The target is a DUF4440 domain-containing protein from Bacteroidota.

Target sequence: MSSVHSAVFFKRQEEEKIRLSRMDSNMAISNQDVAGVAKYWMEDIVVISGEGGQYCGKAKLLKTWKEMFNKKSPLFERLPSVIEIGDSGILAWETGTWNYKDAPYRGNYSAMWRKIDGLWLTQSELFVSMD

Starting minibinder sequence: PPDSLEKTEKAFDELAEMAEEFIASDKLNEAGFAEFKKEFKAQLEKSLAKLKDPEIKRMLTAYYELLLARAGRAVRLQAIDDARRQ

Every structure and binding effect described here is a computational prediction, not a measurement.

## Candidate 1

Problem: Say whether swapping the binder's tyrosine 63 to methionine and arginine 73 to lysine hurts or helps binding.

Solution: The pair is predicted to hurt badly, so the starting design remains the current lead. Both residues sit in the binder's third helix. Tyr63 lies against the target's Arg12 and Glu16, while Arg73 covers Leu20 and Met23 and forms a salt bridge with Asp24. The candidate has no reliable docked structure. Losing the aromatic ring or arginine's reach could be responsible, but the two are not separated here.

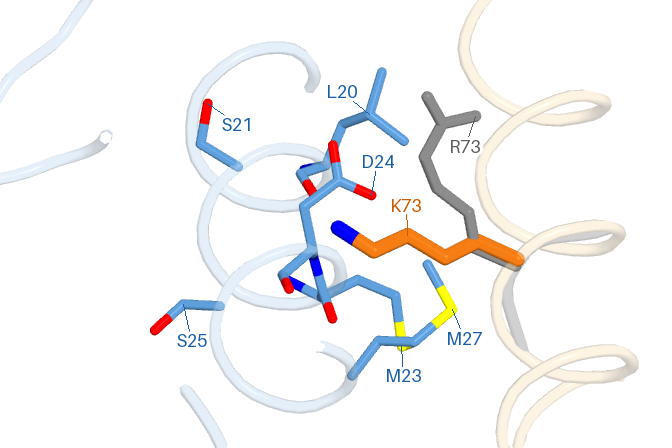
Arginine 73 to lysine, overlaid on the earlier pose near Leu20, Met23 and Asp24, with the old side chain gray, the new one orange and target residues blue. In every panel, a dashed line is a polar contact in that particular model; only those that persist from model to model count as bonds in the text.

## Candidate 2

Problem: Is this binder improved by isoleucine 56 to tryptophan together with arginine 85 to histidine?

Solution: It appears not; predicted binding worsens greatly. In the current lead, Ile56 touches the target's Met1, and Arg85 pairs with its Asp102. The candidate docks differently, with Trp56 against the target's Val46 and Ser124 and His85 lacking a stable partner. Either the added bulk or the lost charge might unsettle the original arrangement.

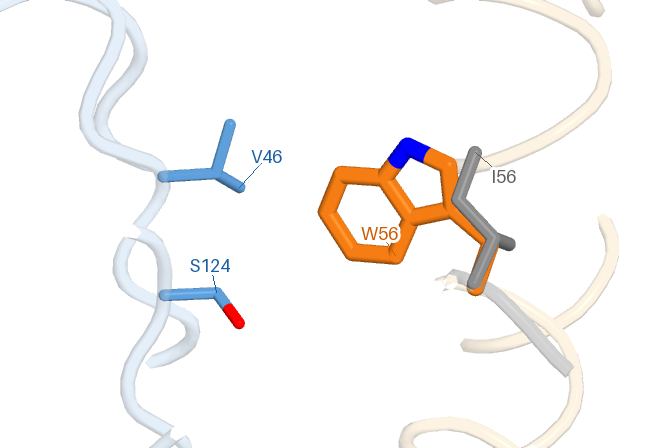
Isoleucine 56 to tryptophan beside the target's Val46 and Ser124, with the old binder overlaid on the new pose.

## Candidate 3

Problem: Should the binder's arginine 70 to histidine go into the affinity-maturation round?

Solution: No; it is predicted to undermine binding severely. Arg70, midway along the third helix, stretches over the target's Arg19, Leu20 and Met23 and makes a salt bridge with Glu16. With histidine, no convincing complex emerges. A short, mostly neutral ring probably cannot replace a long, positive side chain here.

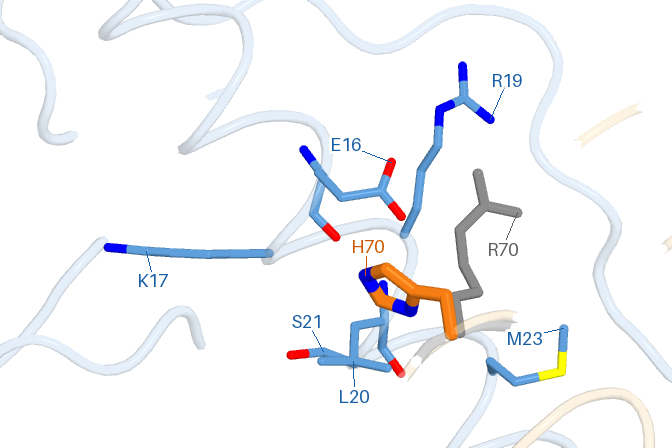
Arginine 70 to histidine, overlaid on the earlier pose near the target's Glu16, Arg19, Leu20 and Met23.

## Candidate 4

Problem: Before I order the binder with phenylalanine 12 to valine and leucine 66 to tyrosine, tell me: do these swaps hurt binding?

Solution: Yes, predicted binding suffers heavily. Phe12, in the binder's first helix, rests on the target's Phe9 and Arg12. Leu66, in the third, nestles among the target's Gln13, Glu16 and Lys17. The candidate cannot be placed with confidence. Valine may be too short, tyrosine too bulky, or both.

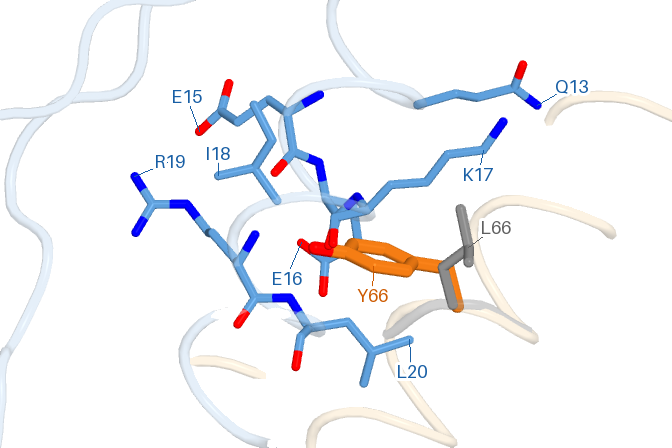
Leucine 66 to tyrosine, overlaid on the earlier pose near the target's Gln13, Glu16 and Lys17.

## Candidate 5

Problem: How does the binder with methionine 59 to glutamate and leucine 77 to methionine compare with the current lead in affinity?

Solution: It outperforms it in the prediction and becomes the current lead, carrying both swaps forward. Glu59 keeps methionine's contact with the target's Phe9 and the backbone hydrogen bond involving Gln13, lets go of Met1, and adds another hydrogen bond to Gln13. Met77 lies on the target's Asn26 and Met27, as leucine did. Elsewhere, the binder's Ile56 reaches Phe9 while Leu5 and Glu9 slip off it, and Leu5 loses its hydrogen bond to the target's His5. The new polar contact is a plausible source of the gain, but neither swap is tested alone.

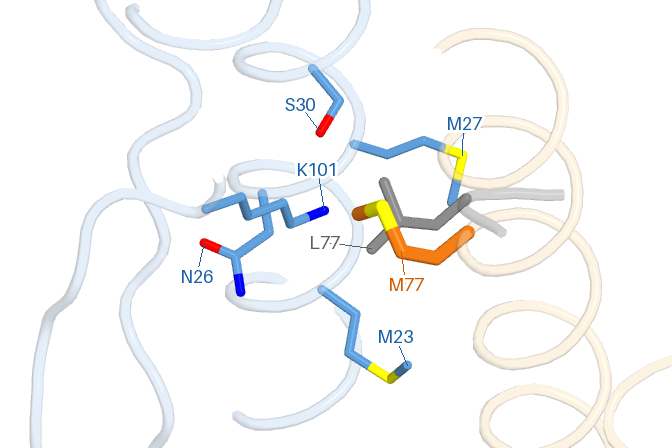
Leucine 77 to methionine beside the target's Asn26 and Met27.

## Candidate 6

Problem: Say whether the binder's glutamate 55 to leucine and methionine 77 to tyrosine hurt or help binding.

Solution: They hurt, by a wide predicted margin. Glu55 touches the target's Met1 at one end of the third helix, and Met77 meets its Asn26 and Met27 toward the other. No dependable pose remains. Leucine and methionine both fit at 77, so a rigid ring may crowd that spot, though removing the charge at 55 could matter too.

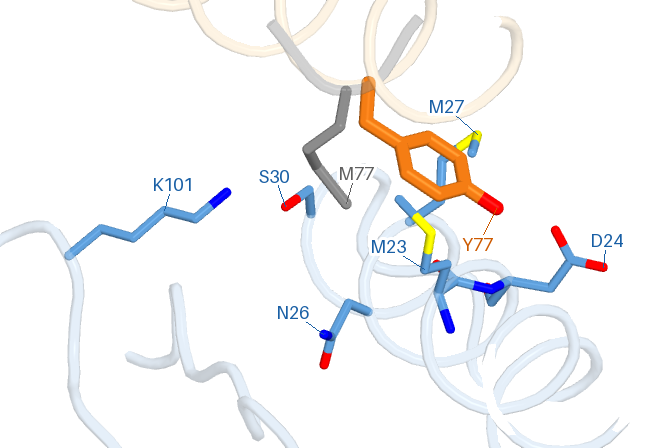
Methionine 77 to tyrosine, overlaid on the earlier pose near the target's Asn26 and Met27.

## Candidate 7

Problem: Is this binder improved by phenylalanine 12 to tyrosine?

Solution: It appears not; predicted binding hardly changes, and Phe12 stays. Tyrosine lies on the target's Phe9 and Arg12 just as phenylalanine does, suggesting that the hydroxyl is tolerated but adds little. Nearby, the binder gains contacts with the target's Met1 and His5, while its Ile56 and Glu59 leave Phe9.

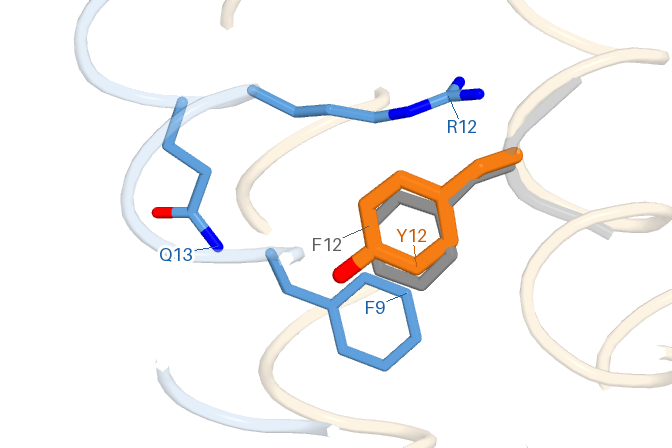
Phenylalanine 12 to tyrosine beside the target's Phe9 and Arg12.

## Candidate 8

Problem: Should the binder's glutamate 9 to aspartate go into the affinity-maturation round?

Solution: No; it seems to weaken predicted binding. In the current lead, this first-helix glutamate leans on the target's Val8. Aspartate, one carbon shorter, trades that contact for a salt bridge with the target's Arg12. The binder's Asp13 already pairs with that arginine, so another acid may add too little to repay the lost packing. Aspartate is also less comfortable in helices.

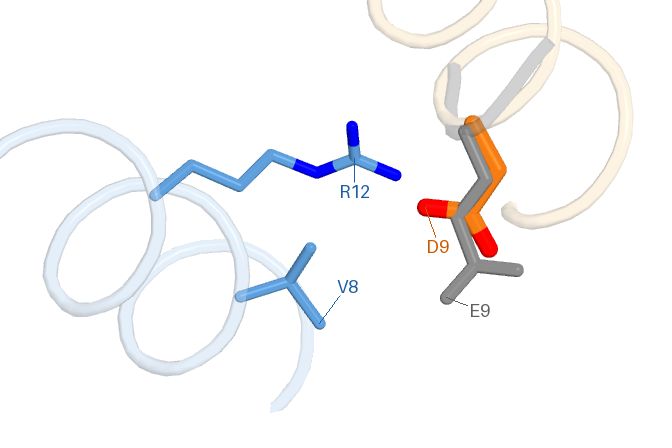
Glutamate 9 to aspartate beside the target's Val8 and Arg12.

## Candidate 9

Problem: Before I put the binder's phenylalanine 12 to glutamate and tyrosine 63 to methionine on the order sheet, do they hurt binding?

Solution: Yes, the predicted loss is large. Glu12 still touches the target's Phe9 and Arg12 and adds a salt bridge to the latter. Met63 spans the target's Arg12, Gln13 and Glu16, much as tyrosine did. These contacts alone do not explain the drop. Burying a charge beside Phe9 may be costly, as may losing the ring at 63.

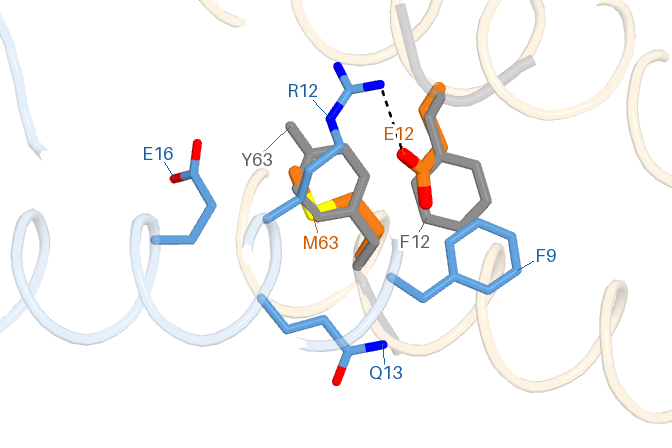
Phenylalanine 12 to glutamate and tyrosine 63 to methionine beside the target's Phe9, Arg12, Gln13 and Glu16.

## Candidate 10

Problem: How does the binder with aspartate 3 to leucine and glutamate 9 to tryptophan compare with the current lead?

Solution: Its predicted affinity falls far short. Asp3, in the binder's opening loop, has a backbone hydrogen bond with the target's His5, whereas Leu3 makes no lasting contact. Trp9 spreads beyond the target's Val8 onto Phe9 and Arg12, but the binder's Thr8 leaves His5 and Glu59 loses its backbone hydrogen bond with Gln13. The large ring may displace its neighbors, although the swap at 3 could be just as responsible.

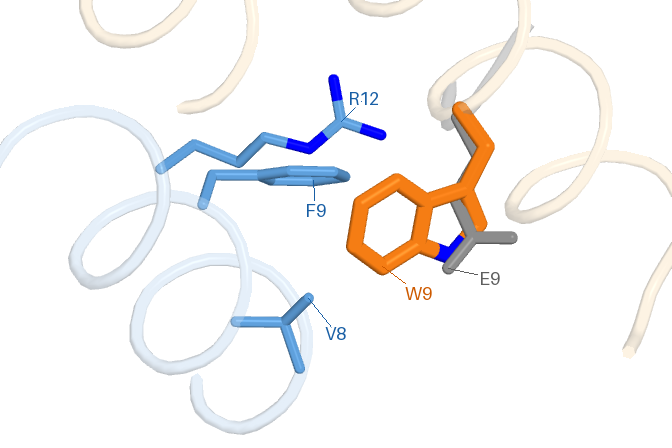
Glutamate 9 to tryptophan beside the target's Val8, Phe9 and Arg12.

## Candidate 11

Problem: Say whether the binder's phenylalanine 12 to leucine hurts or helps binding.

Solution: It is predicted to help, and this candidate becomes the current lead. Leu12 keeps the packing against the target's Phe9 and Arg12 and gains a backbone hydrogen bond with that arginine. The binder's Asp53, Ile56 and Glu59 also pick up contacts with the target's Met1. A somewhat smaller hydrophobic side chain may let the helices settle more closely, while still offering more reach than valine.

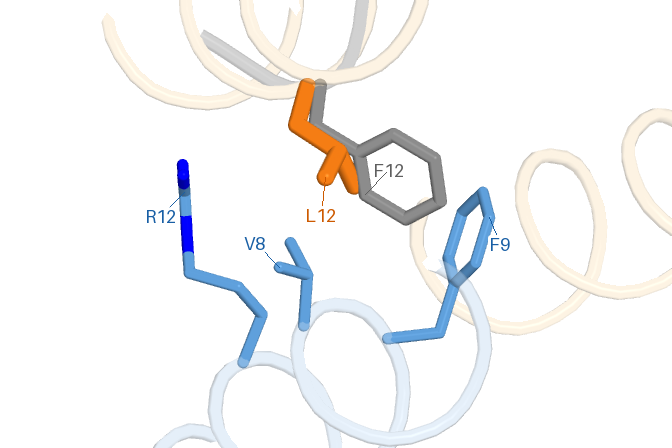
Phenylalanine 12 to leucine beside the target's Val8, Phe9 and Arg12.

## Candidate 12

Problem: Is this binder improved by isoleucine 80 to histidine?

Solution: It appears not; predicted binding is about the same, so Ile80 stays. Near the end of the third helix, isoleucine touches the target's Met27. Histidine keeps that contact, reaches Ser30 and hydrogen-bonds to Asn31, while the binder's Arg73 comes off Met27. Polar contacts at this edge probably gain little over contacts with water.

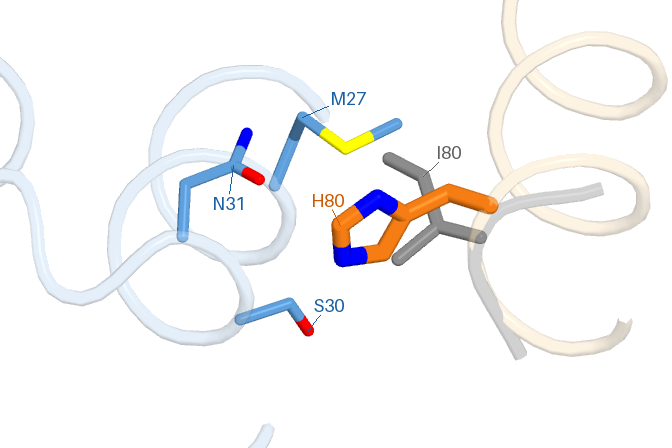
Isoleucine 80 to histidine beside the target's Met27, Ser30 and Asn31.

## Candidate 13

Problem: Should the binder's aspartate 13 to glutamate go into the affinity-maturation round?

Solution: It is optional; predicted binding seems unaffected, and the current lead keeps Asp13. Either acid forms the salt bridge with the target's Arg12, although with glutamate the binder's Leu12 loses its backbone hydrogen bond. Side-chain length seems to matter little here.

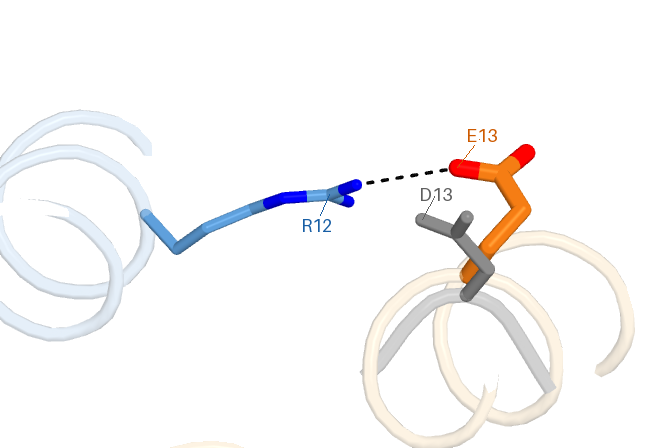
Aspartate 13 to glutamate beside the target's Arg12.

## Candidate 14

Problem: Before I order the binder with arginine 70 to lysine and aspartate 81 to asparagine, tell me: do they hurt binding?

Solution: No, the pair is predicted to be essentially neutral, and it is not carried forward. Lys70 preserves the salt bridge to the target's Glu16 and the contact with Met23. It gives up packing on Arg19 and Leu20, but also avoids Arg19's like charge. Asn81 replaces a salt bridge to the target's Lys101 with a hydrogen bond, and the binder's Leu12 and Tyr63 lose their hydrogen bonds with Arg12. Set beside the histidine result, this suggests that position 70 chiefly needs a long, positive side chain.

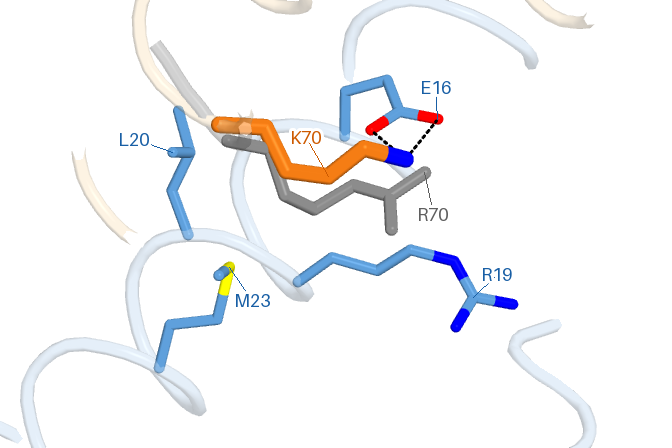
Arginine 70 to lysine beside the target's Glu16, Arg19, Leu20 and Met23.

## Candidate 15

Problem: How does the binder with leucine 66 to alanine compare with the current lead in affinity?

Solution: It falls far below it in the prediction. Leu66 packs against the target's Gln13, Glu16 and Lys17, polar residues whose carbon stems can offer a greasy surface. With alanine, no trustworthy pose is found, probably because a methyl group leaves that space unfilled. The earlier candidate with tyrosine here also fares poorly, hinting that size matters in both directions.

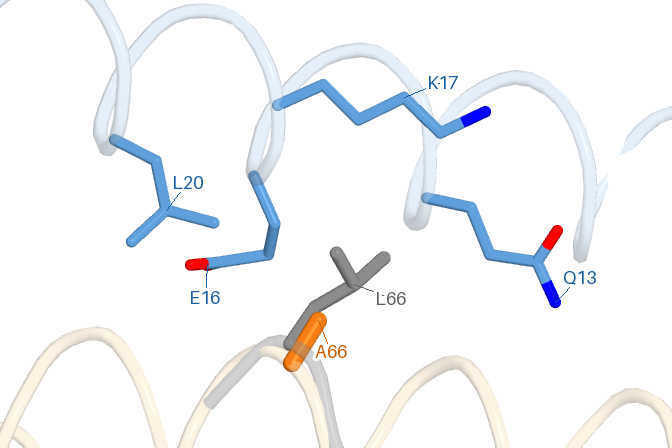
Leucine 66 to alanine, overlaid on the earlier pose near the target's Gln13, Glu16, Lys17 and Leu20.

## Candidate 16

Problem: Say whether the binder's tyrosine 63 to arginine hurts or helps binding.

Solution: It is predicted to hurt greatly. Tyr63 covers the target's Arg12, Gln13 and Glu16 and hydrogen-bonds to Arg12. Arginine gains a salt bridge with Glu16 and bonds to Arg12's backbone, but no longer packs on Gln13 or Glu16. The binder's Glu9 now pairs with Arg12, while Leu12 loses its hydrogen bond and Leu60 leaves the target's Phe9. Both candidates with methionine here also do badly, so the broad ring seems more valuable than an added charge pair.

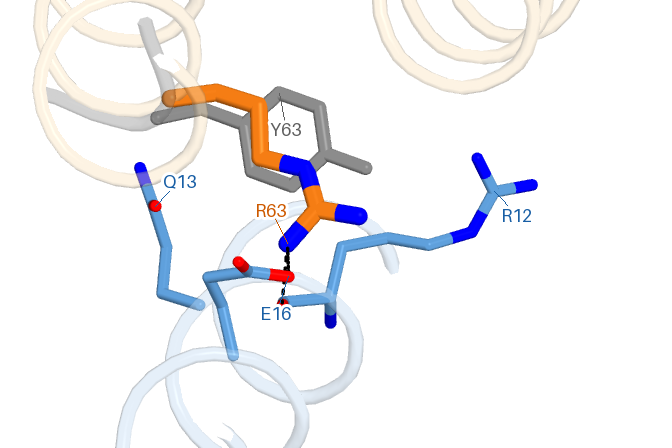
Tyrosine 63 to arginine beside the target's Arg12, Gln13 and Glu16.

## What the target wants

The best design is candidate 11, which carries phenylalanine 12 to leucine, methionine 59 to glutamate and leucine 77 to methionine. It has a confidently modelled interface and is predicted to bind far better than the starting design.

Final sequence: PPDSLEKTEKALDELAEMAEEFIASDKLNEAGFAEFKKEFKAQLEKSLAKLKDPEIKRELTAYYELLLARAGRAVRMQAIDDARRQ

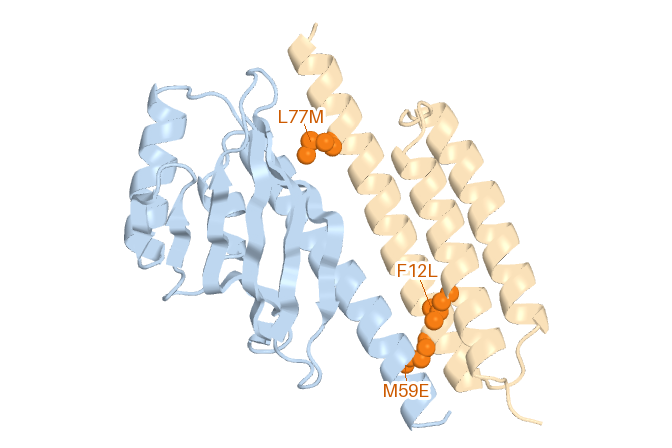
The final complex, with the target pale blue, the binder pale orange and side chains that differ from the start as orange spheres.

The predictions favor a binder whose third helix runs along the target's helix from Phe9 to Met27, with its first helix closing in around Phe9 and Arg12. Three binder positions, each probed by a single swap, carry the center: an aromatic tyrosine at 63, a medium-sized hydrophobic leucine at 66, and a long positive residue at 70 to meet the target's Glu16.

Around them, the predictions prefer leucine to an aromatic ring at binder position 12 and glutamate to aspartate at 9, and accept either acid at 13. Glu59 and Met77 are favored as a pair. Arg73, facing the target's Asp24, is worth keeping, though it is never changed alone. Positions 80 and 81 appear more forgiving.

The swaps to avoid are those that shrink Leu66, remove the ring at 63 or put histidine at 70. Large rings at 9, 56, 66 and 77, and valine or glutamate at 12, are suspect, although each appears only alongside another swap. Above all, the predictions favor keeping close packing over trading it for another salt bridge.